Side-chain changes in a minibinder against an ArsR family regulator

The surface covered by the binder lay on a bacterial transcriptional regulator of the ArsR family. It was largely helical and brought together two separate stretches of the chain, with tryptophan, phenylalanine, tyrosine and leucine side chains set among charged ones. The binder was a 73-residue protein of three helices. All structures and effects on binding described here were computed, not measured, and may be mistaken.

Target sequence: MVSGNLPFVGTYGSLEAAGPVLDALGDPTRRVILETLRRGGPCSVSTLAGQVPVSRPAISQHLKVLGAVGLVRHESRGTRNIYRIHRTGLDELRDWLDQFWGDALEAYADHIRRTEDRTVPGRPDVRTEEERDEH

Starting binder sequence: SEEEEEVERFVEVVRRPASSLVASLRGRMGSSSVKSILRFFFLDLIDNVRRRFGSERKLEAVESIFESFLSSL

Each variant carried one or more mutations in the binder and was compared with the incumbent, the best design up to that point.

The first variant combined E6D+L21I+L45N, and predicted affinity fell. In the starting design, binder Glu6 had hydrogen-bonded to target Tyr108 and lain against Ile112, Leu21 had rested on target Trp96, Leu97 and Phe100, and Leu45 had covered target Trp101. The variant could not be placed reliably on the target. A shorter acid, a differently branched side chain or a polar amide against tryptophan could each have contributed.

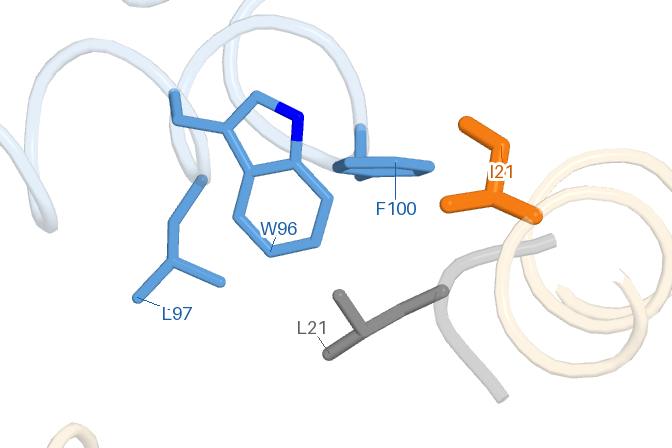
L21I beside target Trp96, Leu97 and Phe100, overlaid on the incumbent's pose, with the old side chain gray, the new one orange and target residues blue. Here and below, any dashes link polar atoms that lie close in one sampled model; the text counts only contacts that most of the models share.

With R52Q+K58R, predicted affinity also fell. Binder Arg52 had formed a salt bridge with target Glu106, and Lys58 had lain along target Tyr108. Glutamine cannot supply that charge, while arginine has a broader tip than lysine. No dependable pose emerged to show which mattered.

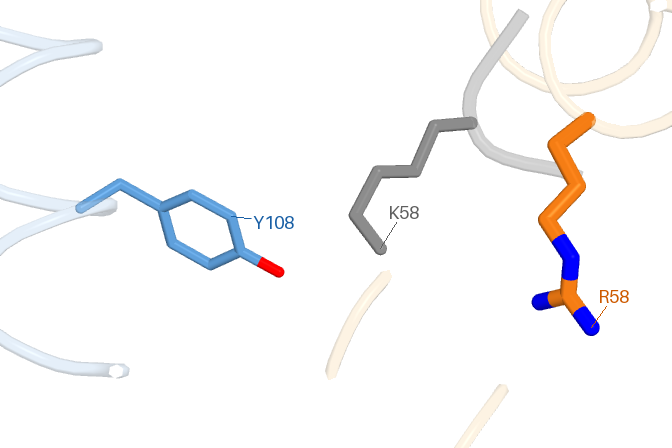
K58R near target Tyr108, overlaid on the incumbent's pose.

L21Y+L25V lowered predicted affinity and left the binding mode uncertain. Both binder leucines had touched target Trp96. Tyrosine may have been too bulky at position 21, or valine too short at position 25.

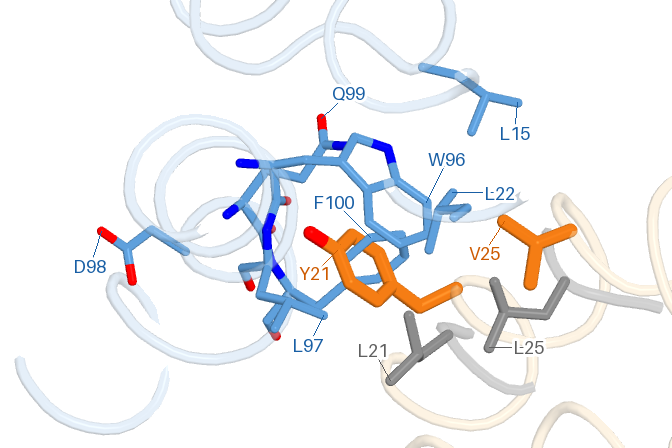
L21Y+L25V overlaid on the incumbent's pose, among target residues including Leu22, Trp96, Leu97 and Phe100.

The single mutation L45G brought a fall in predicted affinity, again without a trustworthy pose. Glycine removed the binder side chain that had covered target Trp101, and it also tends to destabilize helices. Either effect could account for the loss.

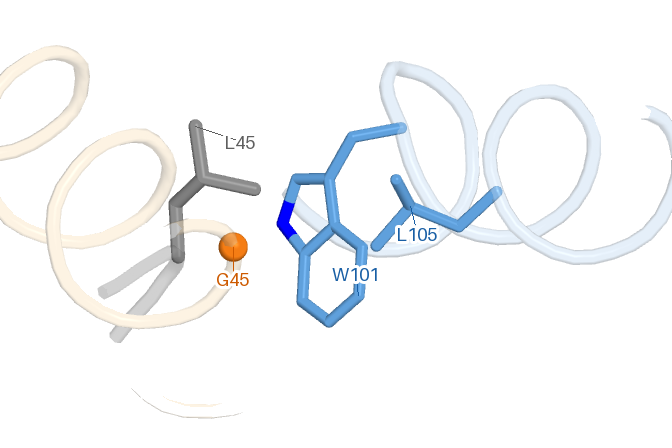
L45G near target Trp101 and Leu105, overlaid on the incumbent's pose.

Predicted affinity fell with V13L+L25I+F41L. Binder Val13 had sat against target Ala104 and Tyr108, Leu25 against target Trp96, and Phe41 against target Leu97 and Trp101. The new contacts could not be established. All three replacements were hydrophobic, which suggested that shape mattered at one or more of these sites.

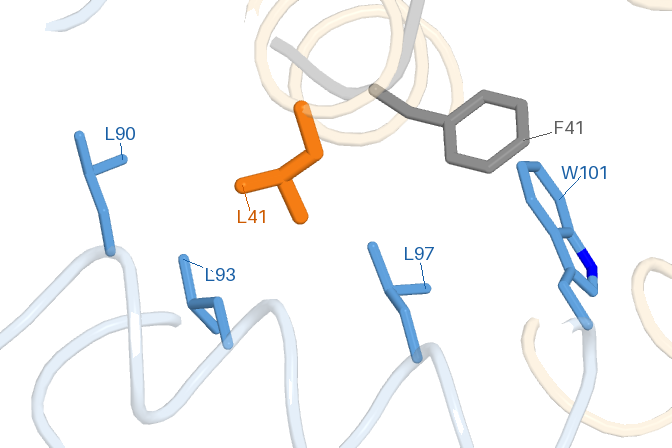
F41L with target Leu90, Leu93, Leu97 and Trp101.

For E6N+L21V+F41M, predicted affinity dropped and the complex was poorly defined. The mutations shortened and neutralized the binder's hydrogen-bonding partner for target Tyr108, reduced the side chain facing target Trp96 and Phe100, and replaced the ring beside target Trp101 with a flexible chain. Their effects could not be separated.

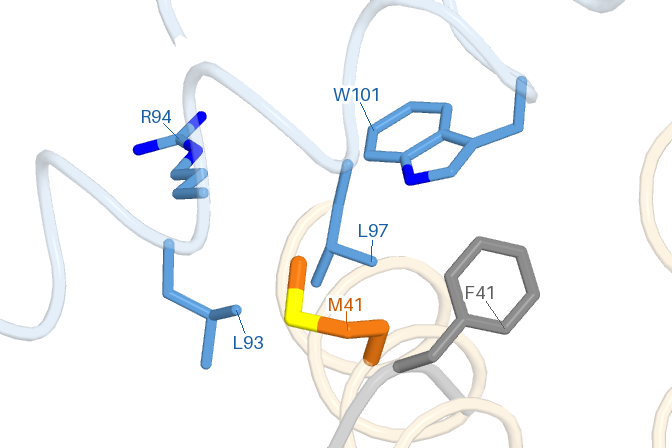
F41M among target Leu93, Arg94, Leu97 and Trp101, overlaid on the incumbent's pose.

S36Q+F53H reduced predicted affinity, so the starting design remained the incumbent. Binder Ser36 had hydrogen-bonded to target Arg31, and Phe53 had leaned on target Tyr108. No convincing pose was found, but the longer glutamine might have disturbed the former contact, and the more polar histidine the latter.

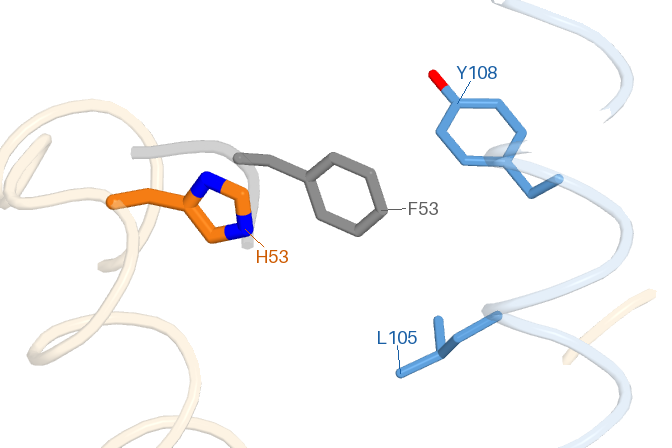
F53H near target Leu105 and Tyr108, overlaid on the incumbent's pose.

With E4D, predicted affinity rose sharply, and this variant became the incumbent. Neither glutamate nor aspartate at binder position 4 made a lasting contact with the target. Elsewhere, binder Phe10 gained contact with target Leu105, Met29 with target Gly26, and Ser33 formed a hydrogen bond to target Arg31. The effect was presumably indirect, and the contacts did not reveal how so small a change produced it.

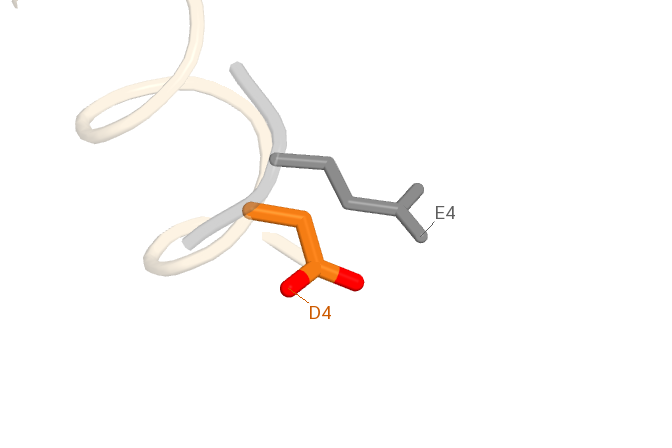
E4D, with no target residue near enough to be drawn.

L45G was then tested on the new incumbent, and predicted affinity fell steeply. Binder Leu45 had still been covering target Trp101, and without it no reliable pose remained. Two losses from the same isolated mutation argued that this position needed a substantial side chain, whether for packing or for helix stability.

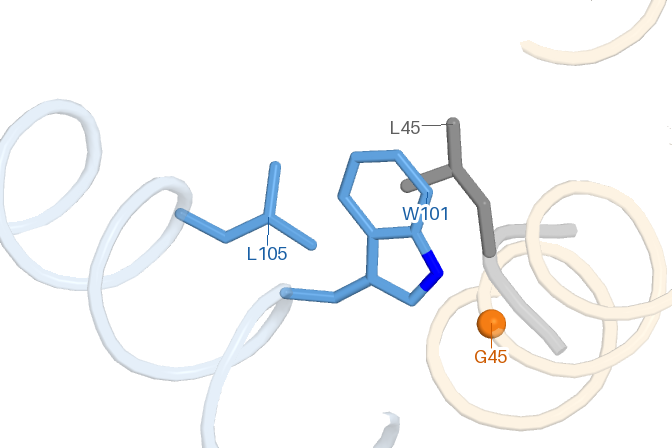
L45G in the E4D background, overlaid on the incumbent's pose near target Trp101 and Leu105.

A18L lowered predicted affinity. Binder Ala18 had fitted against target Trp101, whereas the larger leucine only grazed it. Binder Glu6, Ser20 and Phe41 picked up contacts with target Tyr108, Phe100 and Leu93, respectively. However, a backbone hydrogen bond between binder Phe41 and target Trp101 disappeared, as did the packing of binder Lys58 on target Tyr108.

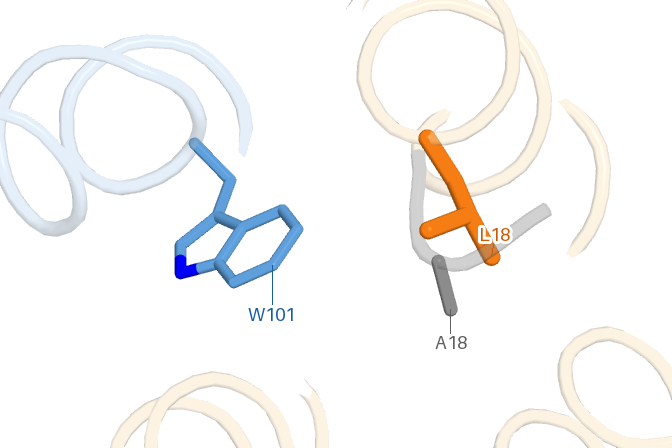
A18L beside target Trp101.

Predicted affinity likewise fell with A18I. Isoleucine kept the contact with target Trp101, and binder Ser20 and Arg28 gained contacts with target Phe100 and Leu22. Yet the same Phe41 hydrogen bond was lost, along with the packing of binder Asp44 on Trp101. Both results suggested that extra bulk at position 18 disturbed the way neighboring binder residues met this tryptophan.

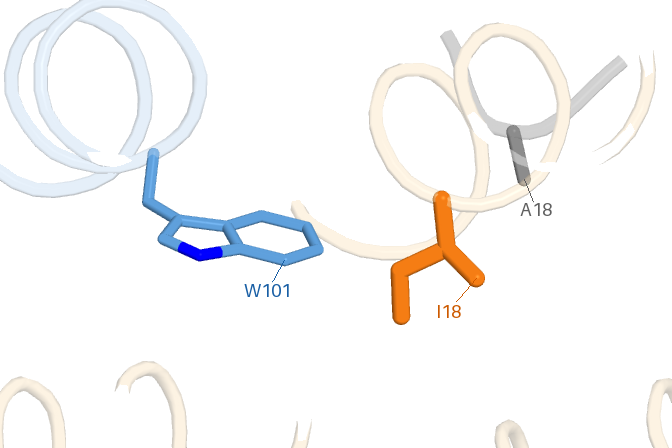
A18I beside target Trp101.

N48Q+V49I produced a large fall in predicted affinity. Binder Asn48 had only brushed target Asp98, Trp101, Gly102 and Leu105, while Val49 had rested on Leu105. Each mutation added one carbon, so crowding was plausible, although the pose was too uncertain to confirm it.

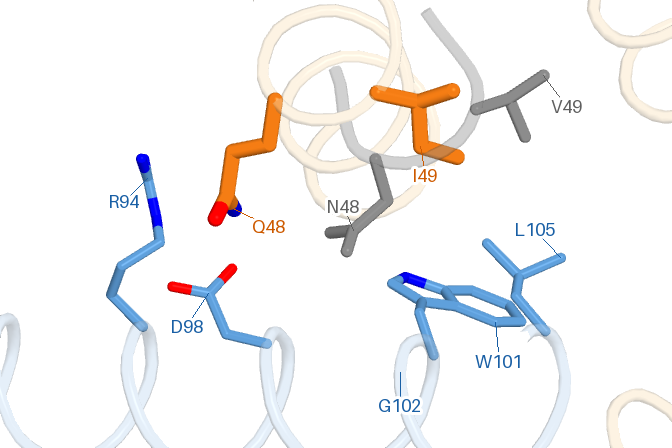
N48Q+V49I overlaid on the incumbent's pose, with target Arg94, Asp98, Trp101, Gly102 and Leu105.

With E6R+V13Y, predicted affinity dropped sharply and no credible complex was obtained. Binder Glu6 had hydrogen-bonded to target Tyr108, and Val13 had lain against the same ring. The variant thus placed both a charge reversal and a much larger side chain around one tyrosine, and either could have been responsible.

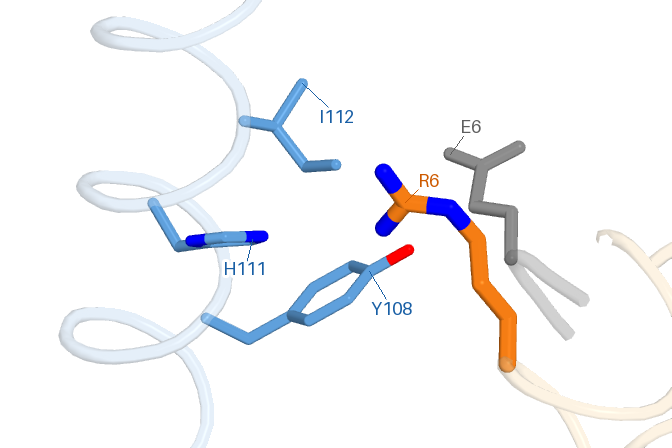
E6R near target Tyr108, His111 and Ile112, overlaid on the incumbent's pose.

D44V+N48Q raised predicted affinity and was carried forward alongside E4D. Binder Asp44 had formed a salt bridge with target Arg94 and touched Leu97 and Trp101, but it had also held a negative charge close to target Asp98. Valine gave up the salt bridge, removed the like charge and packed against Arg94, Leu97 and Trp101. Binder Gln48 hydrogen-bonded to both the side chain and the backbone of Asp98, which asparagine had hardly reached, and binder Leu45 gained contact with target Leu105.

Relief of repulsion, nonpolar packing and the longer amide all offered explanations, though neither mutation was tested alone. Since Gln48 was accommodated here, the earlier loss with N48Q+V49I may have come from Ile49 or from the combination.

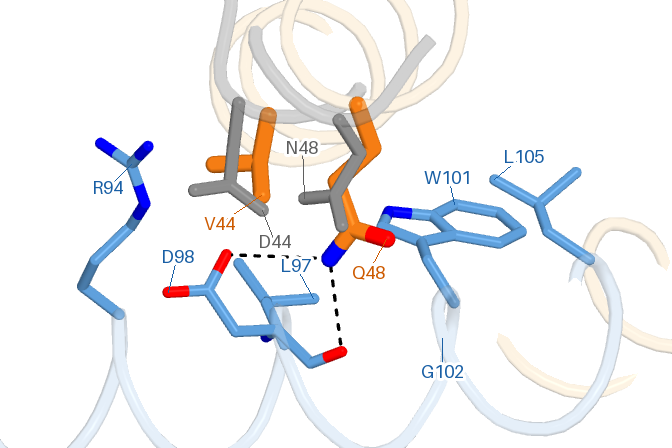
D44V+N48Q with target Arg94, Leu97, Asp98, Trp101, Gly102 and Leu105.

G30S led to a fall in predicted affinity. This binder loop position had no persistent target contact before or after. The adjacent Met29, however, lost its contact with target Leu22, and the distant binder Glu6 lost its hydrogen bond to target Tyr108. Glycine may have allowed a turn that serine adopts less readily.

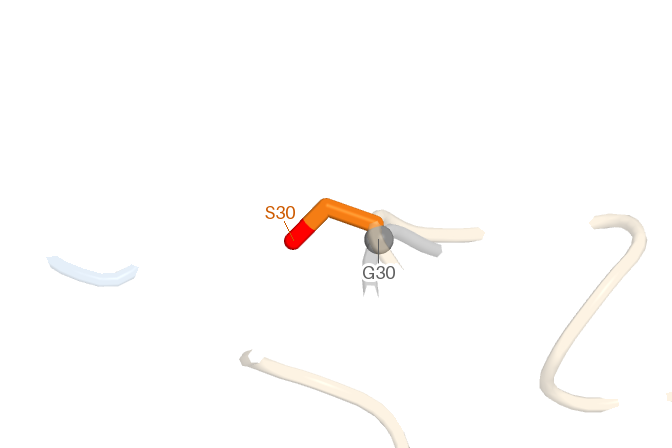
G30S, with no target residue near enough to be drawn.

Predicted affinity fell with S33A. Binder Ser33 had lain against target Gly26 and hydrogen-bonded to its backbone and to target Arg31. Alanine, lacking the hydroxyl, kept only a faint contact with either, and the bond from binder Glu6 to target Tyr108 was lost as well. The hydroxyl therefore appeared to help anchor this end of the second helix.

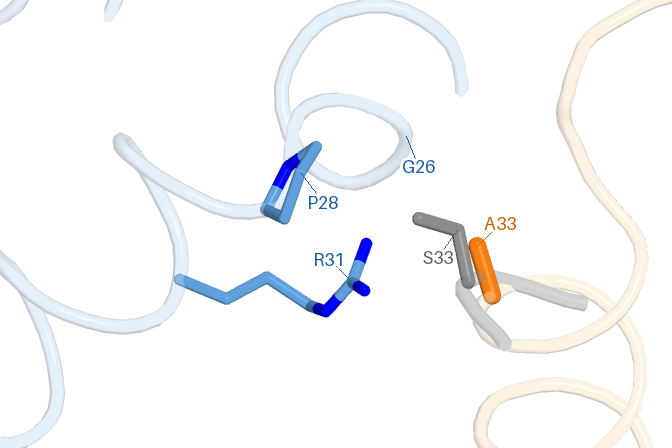
S33A with target Gly26, Pro28 and Arg31.

With E6R+S24I+K58L, predicted affinity rose, and the variant became the incumbent. Binder Arg6 kept the contact with target Ile112, made a backbone hydrogen bond with Tyr108 in place of glutamate's bond, and added a salt bridge to target Glu116. Binder Ser24 had touched target Leu15, whereas Ile24 lay on target Trp96. Binder Leu58 retained lysine's packing on Tyr108 without its hydrogen bond. Binder Arg28 and Phe41 also gained contacts with target Leu22 and Leu93, and Arg52 bonded to the backbone of target Gly102.

Complementary charge and more nonpolar surface against aromatic rings were plausible causes, but the gain belonged to the three mutations together. The result also made Tyr13 the likelier source of the loss with E6R+V13Y.

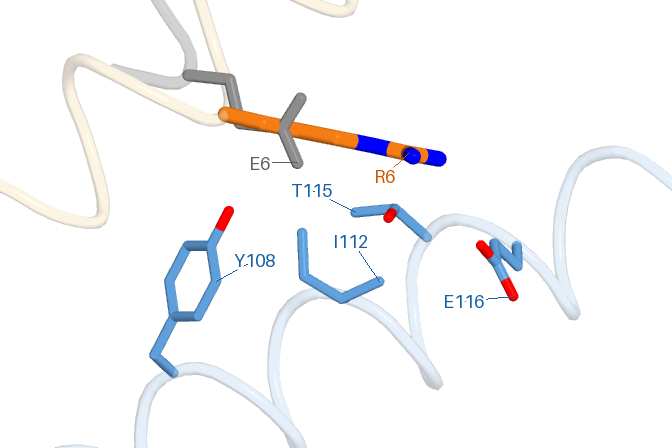
E6R with target Tyr108, Ile112, Thr115 and Glu116.

The best design overall thus carried E4D+E6R+S24I+D44V+N48Q+K58L. Its interface was modelled with confidence, and its predicted affinity was far above that of the start.

Final binder sequence: SEEDERVERFVEVVRRPASSLVAILRGRMGSSSVKSILRFFFLVLIDQVRRRFGSERLLEAVESIFESFLSSL

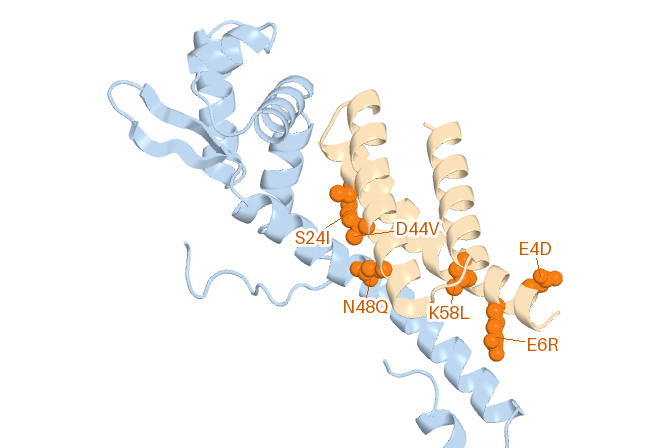
The final complex, with the target pale blue, the binder pale orange and the side chains that differ from the start as orange spheres.

Taken together, the predictions favored close nonpolar packing along the target's run of hydrophobic residues from Trp96 to Tyr108. Binder Leu21 and Ile24 covered Trp96, while Phe41, Val44 and Leu45 gathered around Leu97 and Trp101. Binder Phe10, Val49, Phe53 and Leu58 met target Leu105 or Tyr108. Around this core, the favored design paired binder Arg6, Arg28 and Arg52 with target Glu116, Asp23 and Glu106. It offered target Asp98 the long neutral amide of Gln48, and target Gly26 and Arg31 the hydroxyl of Ser33. Aspartate was preferred to glutamate at binder position 4, for reasons that remained unclear.

Single mutations argued most directly against glycine at binder position 45, bulky replacements for Ala18, serine in place of Gly30, and loss of the Ser33 hydroxyl. On the weaker evidence of combined mutations, the predictions also discouraged an acid near target Asp98, enlarging binder Val13 or Val49, and replacing binder Leu21 or Phe41, even with other hydrophobic residues.